Mutations in a nanobody against a Variovorax antibiotic biosynthesis monooxygenase

The target is an antibiotic biosynthesis monooxygenase from Variovorax, and the sequence used may be one domain of it. The binder is a nanobody, and residues are numbered sequentially along each chain, not by an antibody scheme. These structures and binding outcomes are all computed; none has been measured.

Target sequence: MIAVLGHIEVDPRAAERLRQLGMVLECATRAEPGCRHYAIGFDAQVAGRAWLSELWDDDGALQAHFETPHMKEFRACLAALPGLAVDATRYRVEAGEVLVRRGHRT

Starting binder sequence: QVQLVESGGGLVQAGGSLRLSCAASGFTVSSYKMYWYRQAPGKEREWVAAISVGDGKTEYADSVKGRFTISRDNAKNTVYLQMNSLKPEDTAVYYCYVPMYLEYWGQGTQVTVSA

Co-folded model of the target and the binder:
Amino acid sequence: MIAVLGHIEVDPRAAERLRQLGMVLECATRAEPGCRHYAIGFDAQVAGRAWLSELWDDDGALQAHFETPHMKEFRACLAALPGLAVDATRYRVEAGEVLVRRGHRT
Amino acid sequence: QVQLVESGGGLVQAGGSLRLSCAASGFTVSSYKMYWYRQAPGKEREWVAAISVGDGKTEYADSVKGRFTISRDNAKNTVYLQMNSLKPEDTAVYYCYVPMYLEYWGQGTQVTVSA
């Protein structure tokens, strides 16, 4: 499995635009083959800081994600945002164990 | 910072050979699918070749199959395009490309094939 952790930062003036772009990307990405988890969360204190949280079946699934039309559109929109910084790291993970699950049936 | 720097372009006669290099920094080339594209004057940028993550499976546009070979050297963090049996229609600026959360292009290297 492949985990991705990272962040996207933009000028605070662009935070709402980033949120809108992230919402579209999440929806499309969660439907991709081999996407186990995909979330763009927003920092509670720092406007314009979004956190990446992703889990993929393998390197092939992650690479296919980068080739999708919705990633192409996201890149184009993201590149136009002021103050842009992107930092993401890929981790090779063997397996996950559930530490806690409460109130969830699926 | 992700950077891609192409080199090895030049002027060559038809039937000749060139090897292009793409030196990468800020990421590991074997961790991403790497691409060569080209753009002739007044034309759209077109895909030429790709090398896959991990196993290094290669893919080619029909126009270059059997003449061009993409490879990589993981120790040098470099991708290559070996171009043999060059034709005047191969004249273009050649770009190294990697799509991630942003897309990264090199500056390009000019290949000119004279008749």

The site on the target combines helix and strand. Its helices present Q63, F66, E67, F74, R75 and L78, and its strands present L52, E54, V86 and R90. It is therefore a greasy patch bordered by both acidic and basic side chains. In the starting design, CDR1 covers one side: S31 hydrogen-bonds to target R90, Y32 lies against target F66, K33 forms a salt bridge with target E67, and Y35 hydrogen-bonds to E67. CDR3 covers the rest: M100 makes a backbone hydrogen bond to target R75, Y101 sits among L52, E54 and F66, L102 rests on L78, L84 and V86, and E103 lies against R75.

The first candidate carries M100->A in CDR3. This mutation likely makes the binder neither tighter nor looser than the starting design, which remains the best design so far. The backbone of binder residue 100 hydrogen-bonds to target R75 before and after, and A100 also touches target F66. Since the methionine side chain has no listed contact of its own, trimming it probably costs little.

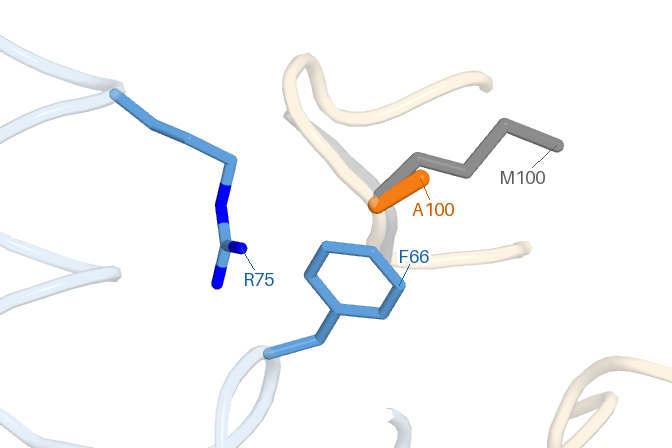
Close-up of M100->A, with the old side chain in gray, the new one in orange, and the target's F66 and R75 in blue. Dashes in these pictures mark polar contacts in a single prediction; the description keeps to bonds found in a majority of the models.

The next candidate combines M100->Y and Y101->W, neighbors in CDR3. So, this variant versus the best design so far: it is predicted to bind much weaker, and it is not carried forward. The old pair offers a backbone hydrogen bond to target R75 and a tyrosine set among L52, E54 and F66; the model finds no reliable placement for the new pair. Two bulkier side chains may crowd this spot, but the result cannot be assigned to either mutation.

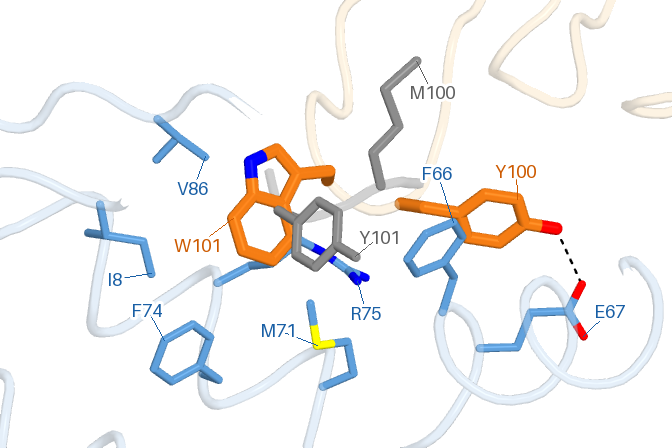
Close-up of M100->Y and Y101->W, with the target's I8, F66, E67, M71, F74, R75 and V86.

Another candidate joins Y35->T in CDR1 with Y101->R in CDR3. Here is how it fares in the prediction: it binds the target far worse, so the starting design stays in place. Y35 hydrogen-bonds to target E67, while Y101 packs among greasy residues and hydrogen-bonds to target E54. Neither replacement is placed with confidence. Arginine brings charge to a largely greasy pocket, a plausible problem, but the two mutations are not separated here.

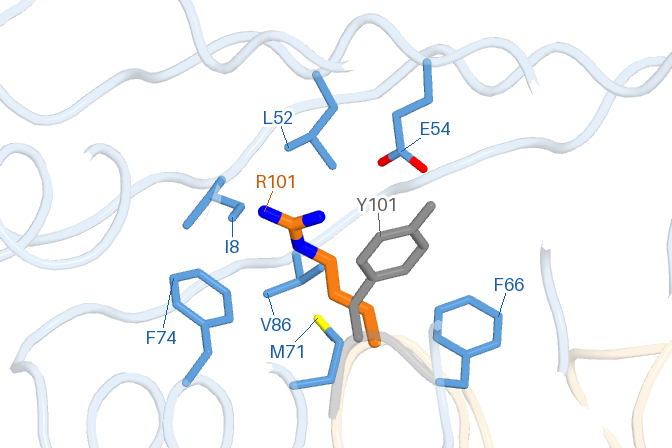
Close-up of Y101->R, the variant laid onto the earlier design's pose, with the target's I8, L52, E54, F66, M71, F74 and V86.

The candidate L102->Y changes one CDR3 residue. According to the structural model, it decreases binding to the target, and the best design so far is unchanged. L102 rests on target L78, L84 and V86, all greasy, whereas the tyrosine has no dependable modelled position. Its polar hydroxyl is perhaps poorly suited to those neighbors.

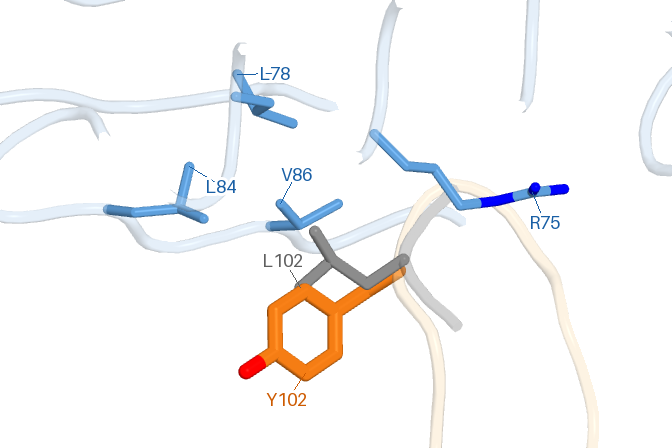
Close-up of L102->Y, with the target's R75, L78, L84 and V86.

L102->E puts an acid at the same position. All told, this variant is predicted to bind the target no differently, and the starting design is kept. E102 only grazes target R75 and V86, giving up the greasy contacts of the leucine. Elsewhere, the backbone of Y101 gains a hydrogen bond to R75, while K33 loses its salt bridge with target E67. Glutamate's negative charge near the positive R75 may offset some of the lost packing.

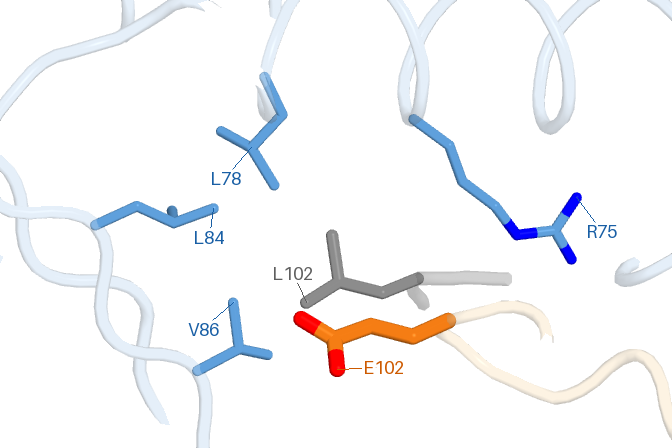
Close-up of L102->E, with the target's R75, L78, L84 and V86.

Y101->G removes the whole tyrosine side chain from CDR3. It likely makes the binder neither tighter nor looser than the best design so far, which still stands. That is surprising on the contacts alone, because the packing around target L52 and F66 and the hydrogen bond to E54 disappear, as does the salt bridge between K33 and target E67. In return, the backbone of G101 hydrogen-bonds to target R75 and Y32 touches target R90. These gains do not clearly explain the even result.

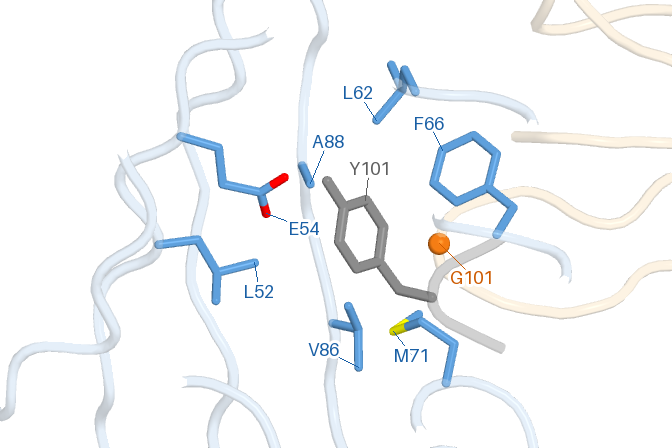
Close-up of Y101->G, with the target's L52, E54, L62, F66, M71, V86 and A88.

A CDR1 candidate pairs S31->V with K33->N. So, this variant versus the best design so far: it is predicted to bind tighter, and both mutations are carried forward. V31 exchanges the serine's hydrogen bonds to target R90 for packing against it. N33 keeps the backbone hydrogen bond to target Q63 and replaces the lysine's salt bridge to target E67 with a hydrogen bond. P99 in CDR3 also comes to rest on E67. The neutral asparagine evidently can still serve the acid, but the gain belongs to the pair, not to either mutation alone.

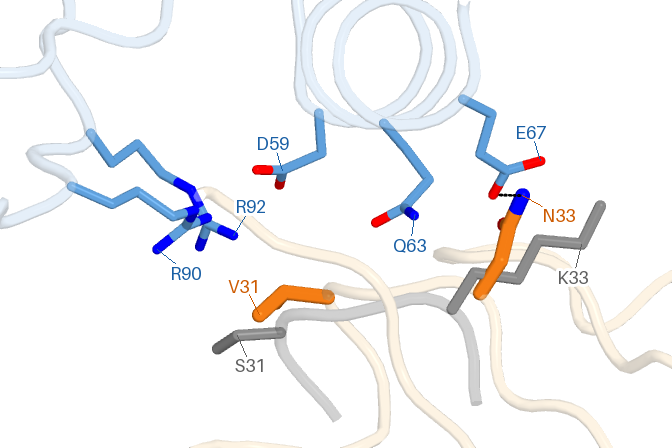
Close-up of S31->V and K33->N, with the target's D59, Q63, E67, R90 and R92.

N33->D then alters one of those new residues. In the prediction, it binds the target far worse, so N33 is retained. The asparagine hydrogen-bonds to target E67, while the aspartate has no trustworthy position. Aspartate is close to asparagine in size but negatively charged, so repulsion from the acidic E67 is the likely reason.

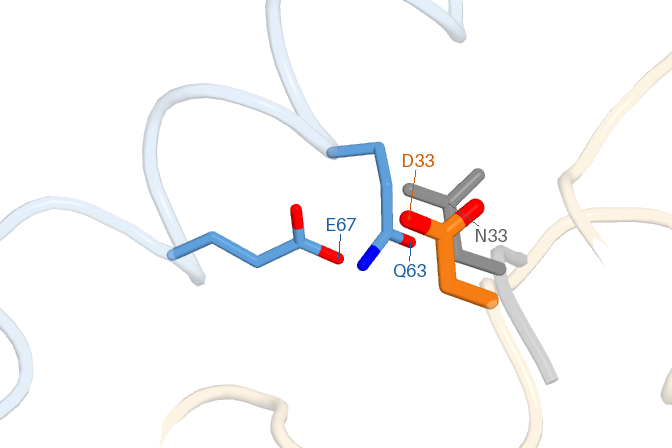
Close-up of N33->D, with the target's Q63 and E67.

M100->R returns to CDR3. According to the structural model, it increases binding to the target, and R100 joins the best design so far. The backbone hydrogen bond to target R75 is unchanged, and the arginine side chain has no listed contact. What changes is its neighbor: Y101 leaves target E54 and packs instead on I8, F74 and V86. This greasier setting may account for the gain, though the contacts do not show how R100 brings it about.

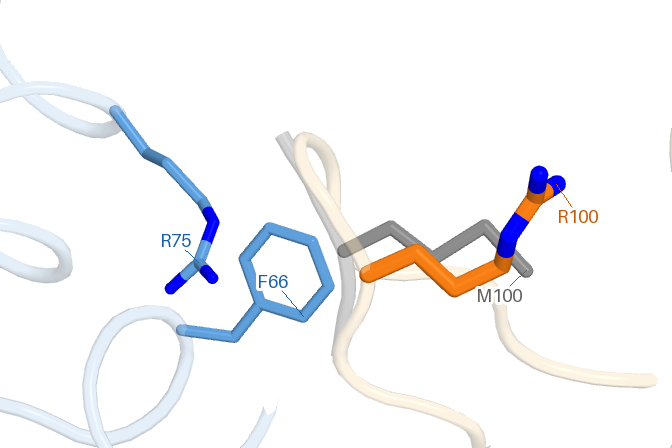
Close-up of M100->R, with the target's F66 and R75.

The next candidate combines Y101->F and E103->R, both in CDR3. All told, this variant is predicted to bind the target far more weakly, and it is set aside. Beforehand, Y101 packs among target L52, F66, F74 and V86, and E103 lies against target R75; afterward neither position is modelled with confidence. Placing an arginine near R75 sets like charges together, a possible cause, but the loss of the tyrosine hydroxyl cannot be excluded.

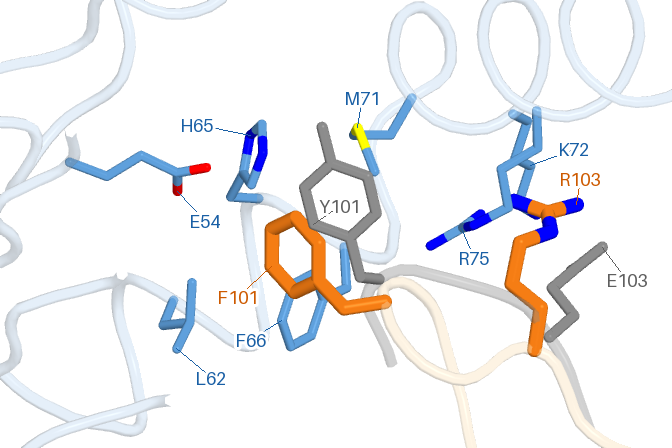
Close-up of Y101->F and E103->R, the variant laid onto the earlier design's pose, with the target's E54, L62, H65, F66, M71, K72 and R75.

L102->F revisits a position where, in the current design, the leucine only skims target R75 and V86. The mutation likely makes the binder tighter than the best design so far, and it is carried forward. F102 packs on R75, L78 and V86, although Y101 loses its contact with target I8. A larger, fully greasy ring probably fills this spot better than leucine.

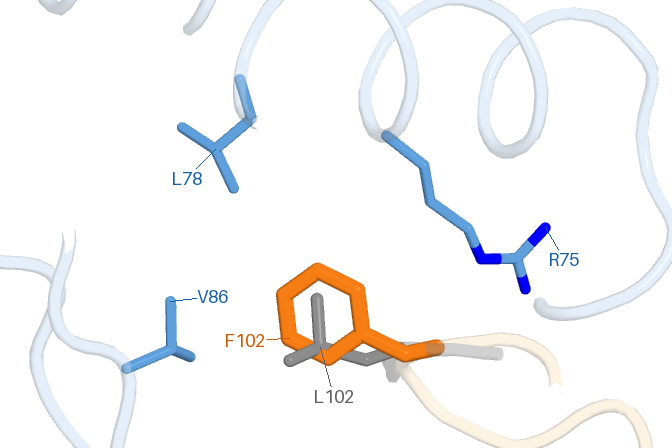
Close-up of L102->F, with the target's R75, L78 and V86.

F102->H swaps that ring for a smaller, more polar one. So, this variant versus the best design so far: it is predicted to bind much weaker, and F102 stays. The phenylalanine's contacts with target R75, L78 and V86 are replaced by no dependable position for histidine. The added polarity is a likely drawback beside L78 and V86.

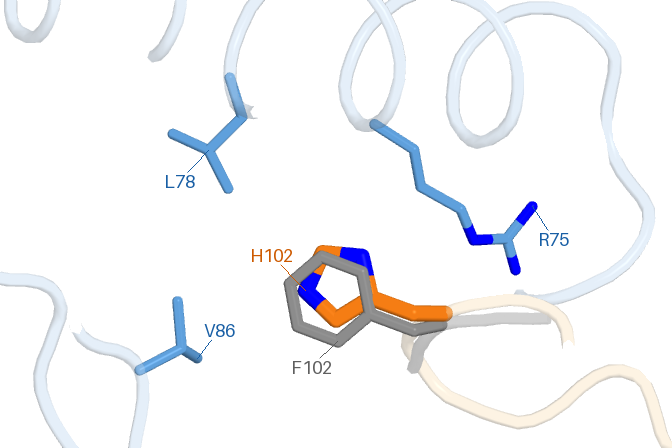
Close-up of F102->H, the variant laid onto the earlier design's pose, with the target's R75, L78 and V86.

Another candidate unites V31->R in CDR1 with E103->Q in CDR3. In the prediction, it binds the target worse, so both original residues remain. V31 packs on target R90, whereas R31 keeps only a backbone hydrogen bond to it; Q103 still lies against target R75, as E103 does. Like charges at R31 and R90 may contribute, but losing the negative charge at 103 may too.

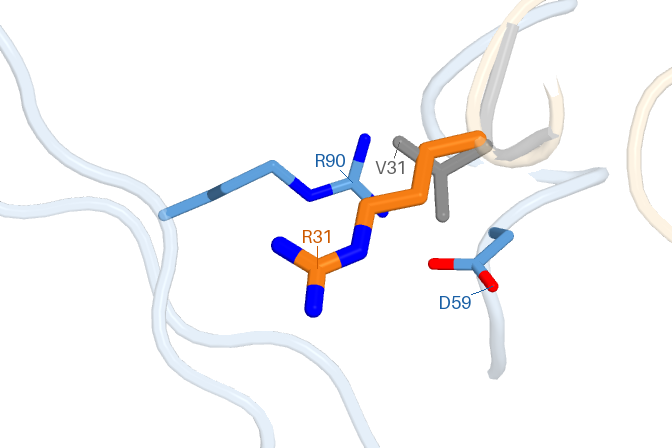
Close-up of V31->R, with the target's D59 and R90.

Y35->V tests a CDR1 tyrosine by itself. According to the structural model, it strongly decreases binding to the target, and Y35 is kept. The tyrosine both hydrogen-bonds to and packs on target E67, while the valine holds no stable contact with the target. Valine's side chain cannot hydrogen-bond, which probably matters beside an acid.

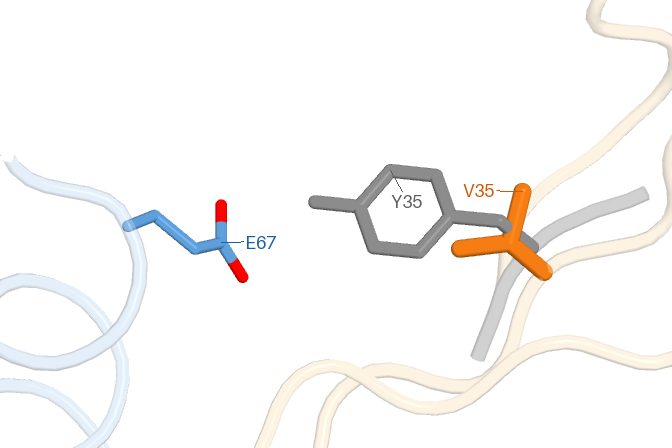
Close-up of Y35->V, with the target's E67.

R100->L takes the charge away from position 100. All told, this variant is predicted to bind the target far more weakly, and R100 remains. The backbone hydrogen bond to target R75 survives, but F102 no longer packs on R75. That loss alone seems too small to explain so large a drop, and the contacts offer no fuller account.

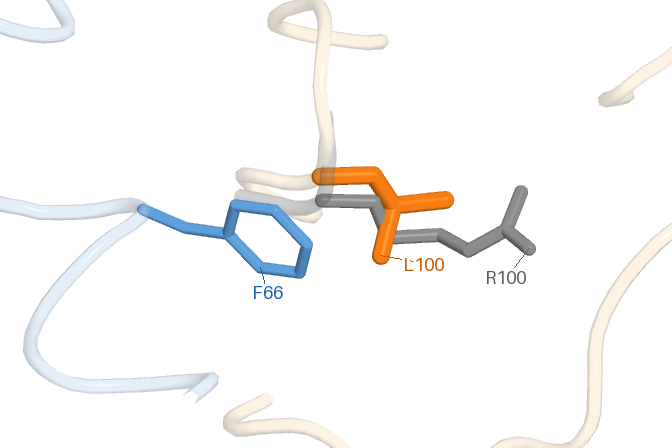
Close-up of R100->L, with the target's F66.

Y32->D replaces a CDR1 aromatic with an acid. The mutation likely makes the binder far looser than the best design so far, which is unchanged. Y32 packs on target Q63 and F66; D32 gives that up for a salt bridge with target R90. V31 also stops packing on R90, and R100 now sits near that like-charged residue. The new salt bridge apparently does not repay the lost aromatic packing.

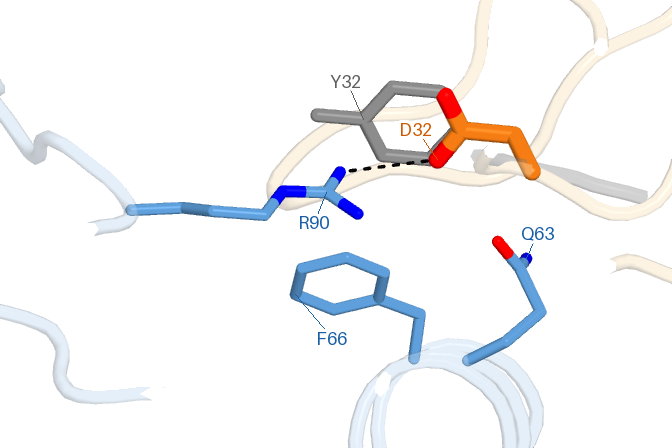
Close-up of Y32->D, with the target's Q63, F66 and R90.

The overall best design carries S31->V, K33->N, M100->R and L102->F, and is predicted to bind far better than the starting design.

Final binder sequence: QVQLVESGGGLVQAGGSLRLSCAASGFTVSVYNMYWYRQAPGKEREWVAAISVGDGKTEYADSVKGRFTISRDNAKNTVYLQMNSLKPEDTAVYYCYVPRYFEYWGQGTQVTVSA

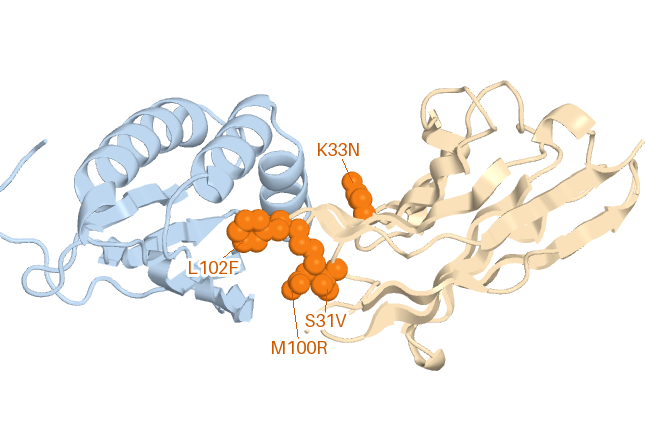
The whole final complex, with the target in pale blue, the binder in pale orange, and the side chains that differ from the start as orange spheres.

For this target, the predictions favor a CDR1 that meets target E67 with neutral hydrogen-bonding side chains, Y35 and N33, and avoids an acid at 33. They favor an aromatic at 32 against target F66 and Q63. A small greasy residue at 31 suits target R90, though V31 was only tried alongside other mutations. In CDR3, position 102 wants a greasy ring against L78 and V86; tyrosine and histidine fare worse there, while glutamate broke even in the starting design. Arginine is favored at 100 for reasons the contacts leave open. Y101 sits at the center of the greasy patch, yet its value is uncertain: glycine matched it in the starting design, and its other replacements were tried only in pairs. E103 lies against R75, and keeping it is the cautious choice, since its replacements were also never isolated.